How can a small helical protein hold on to a sheet whose exposed side chains are largely greasy, yet edged by charges and loops? That is the problem posed by this site on an LpdD-like chaperone-like domain-containing protein from Methanosarcinaceae. All structures here are computed, and every effect on binding is a prediction from the modelled interface rather than a measurement.

Target: MIQITRKVGRAELILDAKKLGNDYLLTLMGGKEHAGAVAVGVFDEKSQRASSSVISLPGHREEQIALQGARHVSKATRQTTVFIVGIHLDDITPEEIRDTISVSDEMVKSFITFYERSNNTVGEKK

Starting binder, 65 residues: SVEEGYSPRQRRVIRKILRALEELFGDPEEGREFFRRLMRYRKYSLAELRELAVAFRAAARAIRR

Predicted starting complex, target first:
Amino acid sequence: MIQITRKVGRAELILDAKKLGNDYLLTLMGGKEHAGAVAVGVFDEKSQRASSSVISLPGHREEQIALQGARHVSKATRQTTVFIVGIHLDDITPEEIRDTISVSDEMVKSFITFYERSNNTVGEKK
Amino acid sequence: SVEEGYSPRQRRVIRKILRALEELFGDPEEGREFFRRLMRYRKYSLAELRELAVAFRAAARAIRR
């Protein structure tokens, strides 16, 4: 299990990552945690492409974060990813919305970097 | 308990959600704790619980493939 924490203004976002067999479960939670979006990312070995789908309660920001994150993790790991996102801040401003999306994307990329380093031999990549 | 304050119909759906979360987390207590976190700041309607059940069950099937 890996946990990544980031502060976004007045809020703290926590990304938890857990491996289940060969697949991954990620959760990204912050503020008044709730069930916002659940996404599934898959990787197709024939096309070498990842895709994702999402089921969400009303909440456009979490839906975008969940869809993109699940797809990116599945592309990098070549495995199925479940990504659950629940972020809520009372009276959130447009700037806070943009910052939350940006930091969420960075946190997912940070996980992918840790994954790649954990599954990479020294000197394999430049 | 995670079912406290819910109707019998809502409780039946919550039990479906908890079974799916147990599969997703690989542990019944982790799944229950996660759902408890989701309920901390709000109570879910029957319709919302049914949507969550659909979402978590679909996710659990994707990992179990």

Each candidate is compared with the parent sequence, the best design so far. Swaps are always in the binder.

Problem. Is swapping L to I at position 38 predicted to improve or spoil binding?

Solution. It is predicted to improve it, and becomes the parent sequence. Both side chains, in helix 2, rest against target H34 and A35, while binder L24 gains target L25. Branching nearer the backbone may settle the helices more snugly.

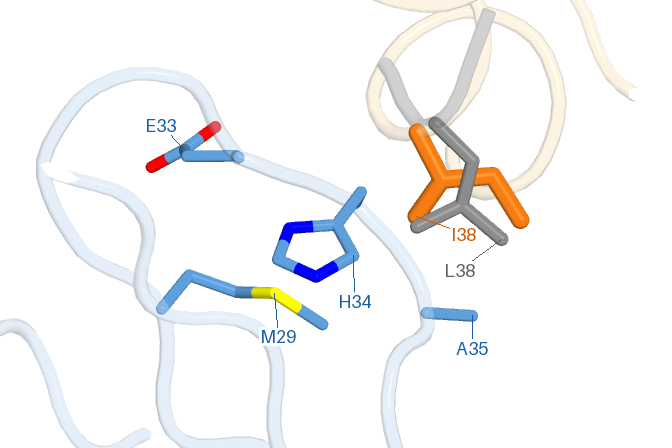
L to I at position 38 near target H34 and A35, with the old side chain gray, the new orange and the target blue. Throughout, dashed lines are the polar contacts of just the one model drawn; a bond that most other predictions lack is treated as absent in the text.

Problem. Is binding expected to be better with E to V at position 48 and A to M at position 59?

Solution. No, far worse. The binder adopts a different pose. In helix 3, position 48 trades target L57 for L20, and position 59 leaves target V82 for A35, V38 and I55 through L57. Neither swap can be blamed alone.

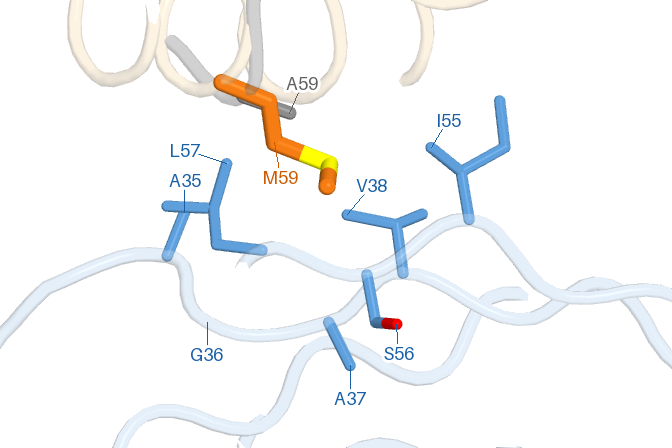
A to M at position 59 near target V38, I55 and L57, with the old binder overlaid on the new pose.

Problem. Does the candidate with F to I at position 34 outperform the parent sequence?

Solution. No, it is predicted to underperform badly, with no reliable placement on the target. The helix 2 ring covers target T27, M29 and I84, a span that isoleucine probably cannot fill.

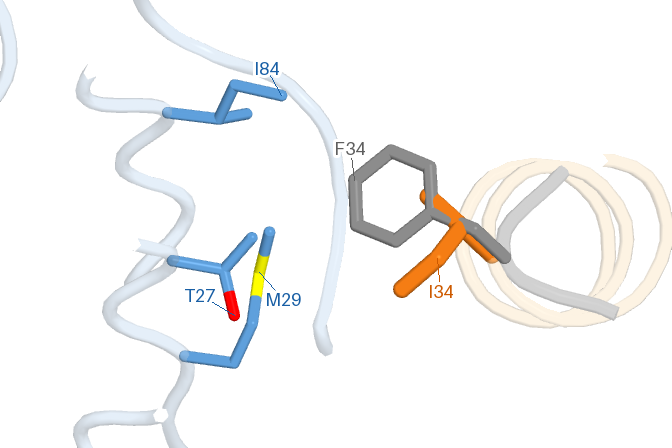
F to I at position 34, overlaid on the earlier pose, with target T27, M29 and I84.

Problem. Does swapping E to R at position 51 tend to help or hurt?

Solution. It helps predicted binding and is carried forward. Glutamate in helix 3 lies against target L57. Arginine keeps that contact, adds target I55 and hydrogen bonds to the backbone of target S56, plausibly because it is long and can donate to a carbonyl. Binder R42 also gains target H34.

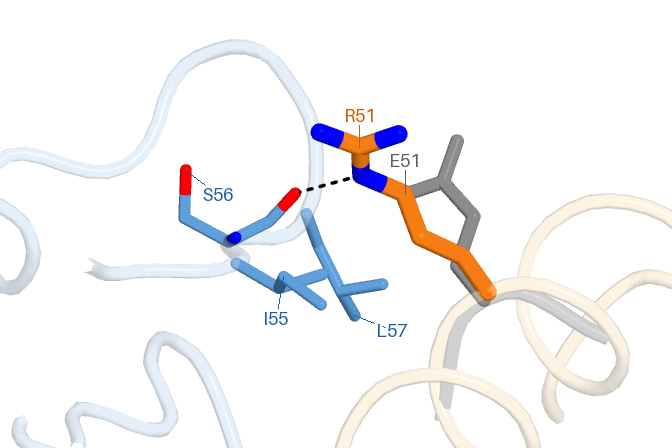
E to R at position 51 with target I55, S56 and L57.

Problem. Does the binder bind better with R to Y at position 42?

Solution. No, predicted binding is far worse, and the pose becomes uncertain. Arginine in this loop leans on target H34. A stiff ring may not fit the loop as it stands.

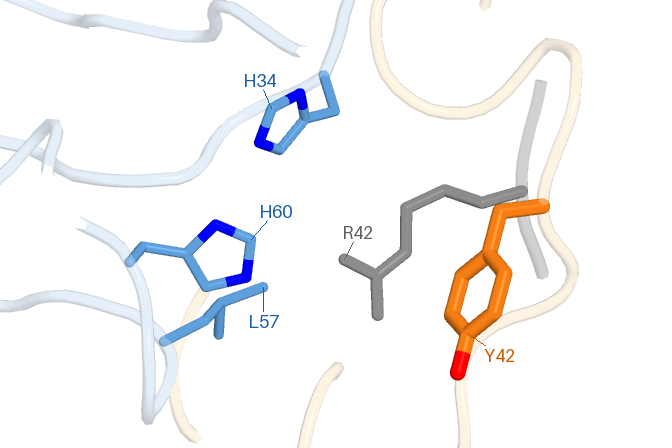
R to Y at position 42, overlaid on the earlier pose, with target H34, L57 and H60.

Problem. Does V to Q at position 54 beat the parent sequence?

Solution. No, they are predicted to perform alike, so the parent stays. Valine in helix 3 only grazes target I55. Glutamine makes fuller contact, but apparently this peripheral touch adds little.

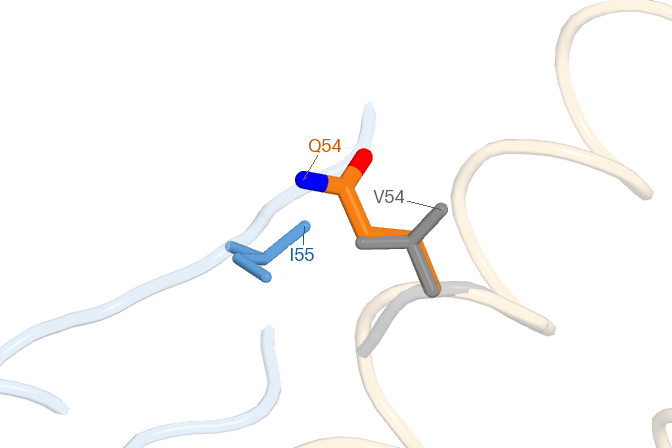
V to Q at position 54 beside target I55.

Problem. Would swapping E to I at position 48 improve or spoil binding?

Solution. It is predicted to spoil it severely. Glutamate lies against target L57, whereas the isoleucine candidate finds no dependable pose. A greasy neighbor does not guarantee that a greasy swap helps. Like the earlier valine, isoleucine branches near the backbone and may suit this part of helix 3 poorly.

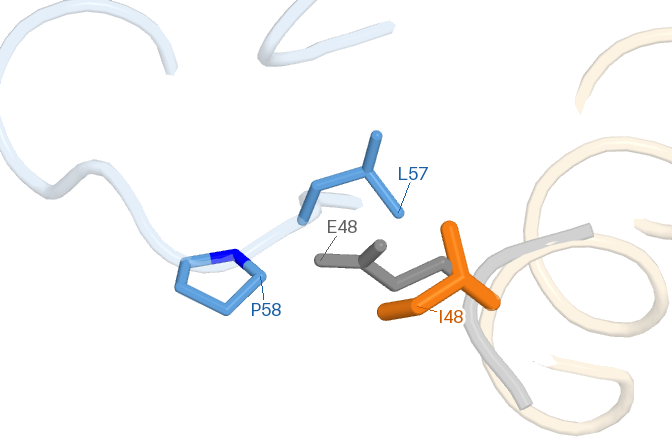
E to I at position 48 with target L57 and P58.

Problem. Is binding better with F to H at position 34 and R to A at position 51?

Solution. No, it is computed to be worse. Histidine merely brushes target T27, giving up M29 and I84. Alanine loses the bond to target S56 and scarcely reaches I55 and L57. Binder Y41 gains target H34, but binder R42, Y44 and A62 lose contacts. Either swap could be responsible.

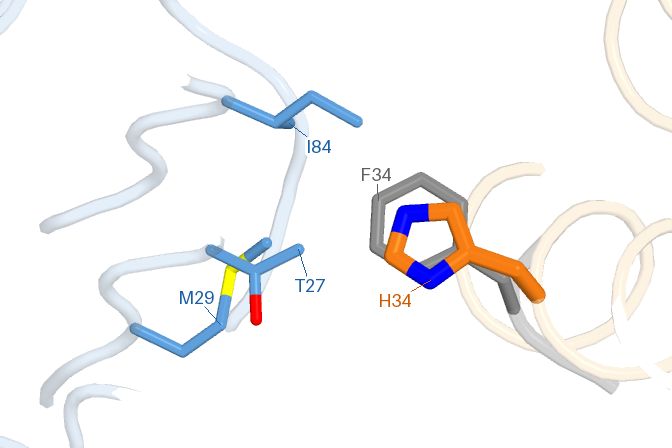
F to H at position 34 with target T27, M29 and I84.

Problem. Does the candidate with E to K at position 30 outperform its parent?

Solution. No, it falls far behind in predicted binding. Glutamate in helix 2 forms a salt bridge with target K18, and lysine would probably repel that partner. The pose shifts, leaving K30 faintly touching target I55 and L57, while binder R42 loses target H34 and binder I63 loses target L20.

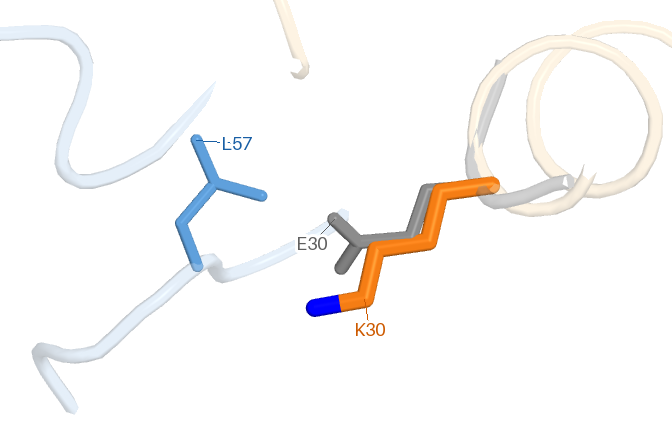
E to K at position 30 near target L57, with the old binder overlaid on the new pose.

Problem. Does swapping A to L at position 59 help or harm binding?

Solution. The predicted harm is large. Alanine sits against target V82, and leucine adds V38 and V40. Yet binder A62 loses target V40 and binder R42 loses target H34, suggesting that the extra bulk props the binder away.

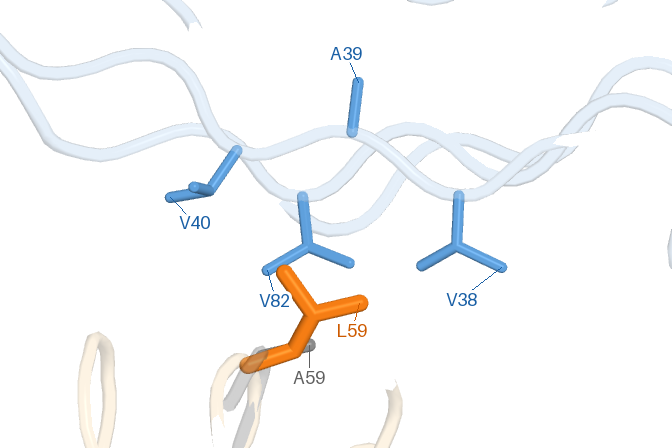
A to L at position 59 with target V38, V40 and V82.

Problem. Does the binder hold the target better with I to H at position 63?

Solution. No, far worse by prediction, with no trustworthy pose. Isoleucine, late in helix 3, nestles among target L20, D23 and V82. A polar ring seems ill suited to this mostly greasy spot.

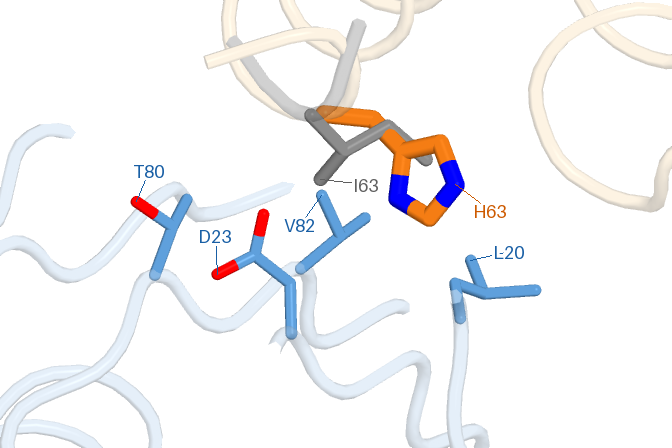
I to H at position 63, overlaid on the earlier pose, with target L20, D23 and V82.

Problem. Does R to H at position 37 outdo the parent sequence?

Solution. No, it is predicted to underperform. Arginine in helix 2 lies along target M29 and forms a salt bridge with target E33. Histidine, shorter and mostly neutral, retains only a hydrogen bond to E33, probably a weaker substitute.

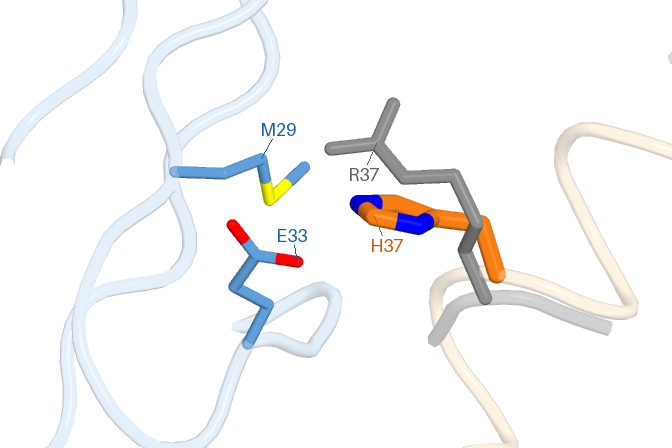
R to H at position 37 with target M29 and E33.

Problem. Does swapping L to V at position 24 tend to improve or spoil binding?

Solution. It spoils predicted binding badly, leaving the placement unresolved. Leucine reaches from helix 1 to target L25 and V82. Valine is equally nonpolar but likely too short.

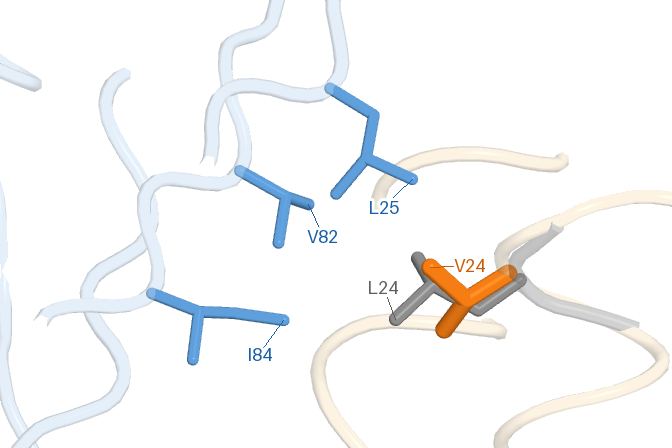
L to V at position 24, overlaid on the earlier pose, with target L25, V82 and I84.

Problem. Is binding expected to be better with A to Q at position 62?

Solution. No, far worse. Both residues meet target V40 from helix 3, and binder R42 loses target H34. These contacts do not explain so large a drop, though crowding is possible.

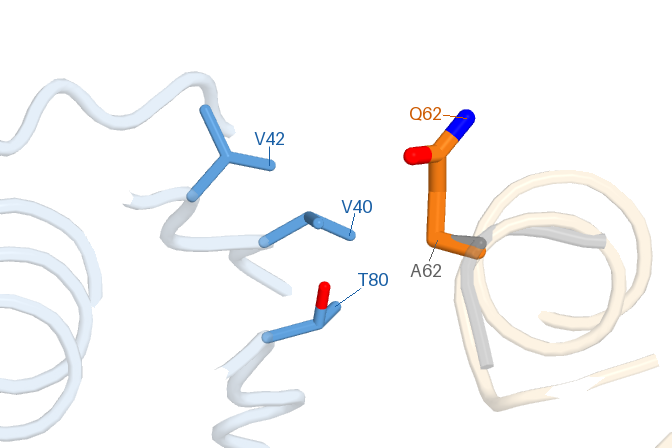
A to Q at position 62 with target V40, V42 and T80.

Problem. Does the candidate with Y to S at position 41 and R to Y at position 42 outperform its parent?

Solution. Yes, it is predicted to outperform it, and both loop swaps are kept. Serine nearly relinquishes target K32, but Y42 keeps target H34 and adds both packing and a hydrogen bond with target H60. Binder R51 moves from target L57 to P58, and binder L52 and F56 gain target A35. Since Y42 alone fares badly, the smaller neighbor may let the loop accommodate it. Serine alone is untested.

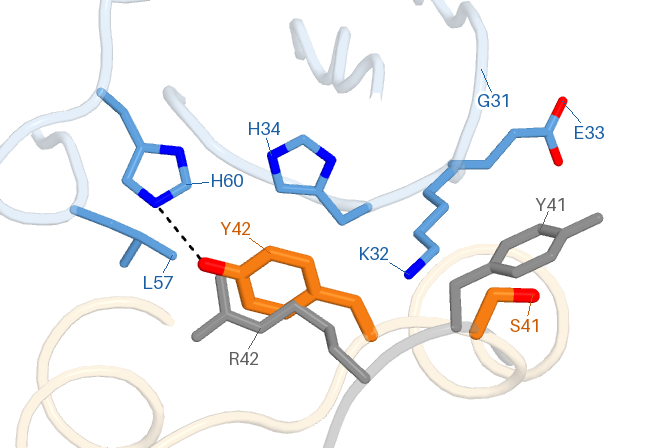
Y to S at position 41 and R to Y at position 42 with target K32, H34 and H60.

Problem. Do F to I at position 56 and A to Q at position 59 together help or hurt?

Solution. They hurt predicted binding greatly, and no convincing pose emerges. In the parent, F56 covers target A35, V38 and I84, and A59 meets target V82. A cavity at one position or crowding at the other could be responsible.

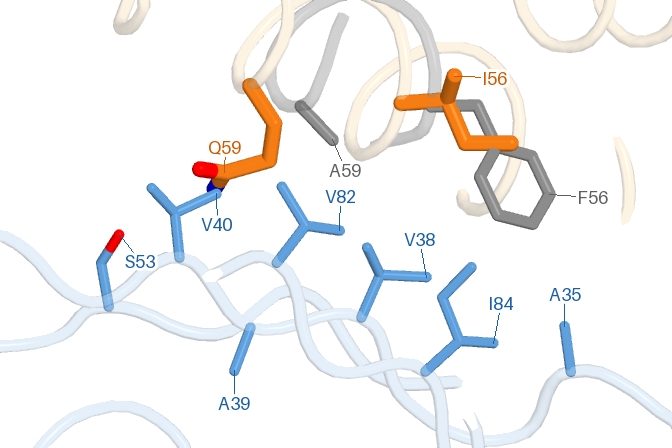
F to I at position 56 and A to Q at position 59, overlaid on the earlier pose, with target V38, V82 and I84.

Problem. Does the binder bind better with F to L at position 56?

Solution. No, predicted binding is worse. Leucine keeps target V38 but misses A35 and I84, suggesting that the ring's breadth matters. Binder S41 gains target K32, while binder R51 loses target P58 and binder L52 loses target L57.

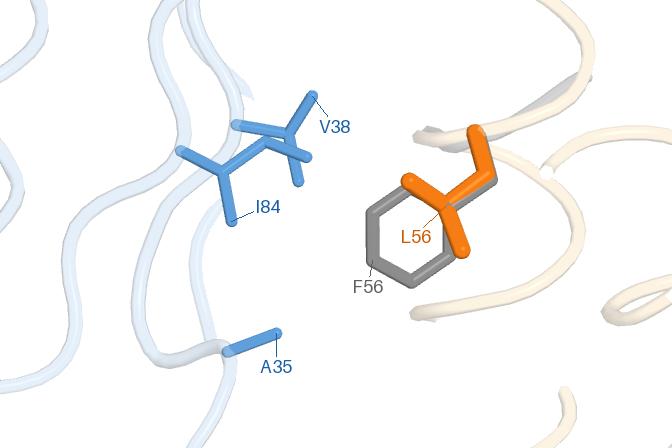
F to L at position 56 with target A35, V38 and I84.

Problem. Does L to F at position 52 outperform the parent sequence?

Solution. No, it is predicted to underperform by a wide margin. Both helix 3 side chains contact target A35 and L57, but binder Y42 now loses target H60 entirely and binder R51 loses target P58. The ring may wedge these neighbors away.

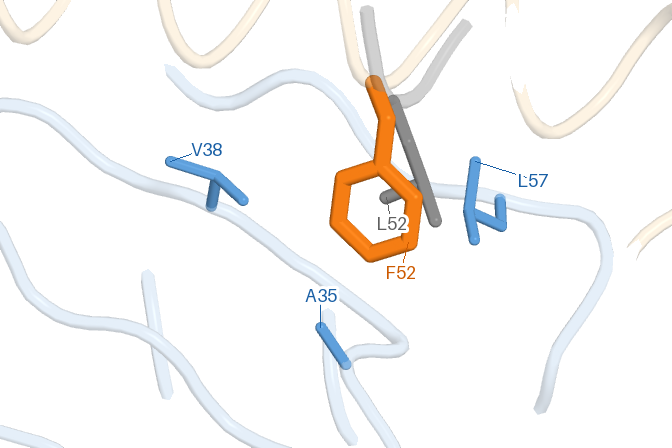
L to F at position 52 with target A35, V38 and L57.

The best design overall carries I38, S41, Y42 and R51. Its modelled interface is confident, and its predicted binding is far better than the starting binder's.

Final binder: SVEEGYSPRQRRVIRKILRALEELFGDPEEGREFFRRIMRSYKYSLAELRRLAVAFRAAARAIRR

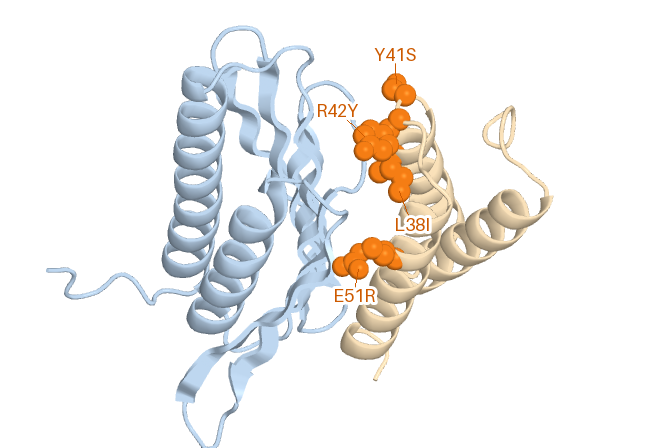
The final complex, with the target pale blue, the binder pale orange and side chains that differ from the start as orange spheres.

The predictions favor a binder that covers the target's greasy sheet with closely sized side chains: broad rings at F34 and F56, aliphatic L24 and I63, and small alanines at 59 and 62. Against the target's loops, they favor I38, L52, and Y42 paired with S41. Around the edge, they favor binder E30 opposite target K18, binder R37 opposite target E33, binder R51 reaching the backbone of target S56, and glutamate retained at 48. They disfavor shrinking the large nonpolar anchors, enlarging positions 52, 59 or 62, placing a polar ring at 63, and removing or reversing those paired charges.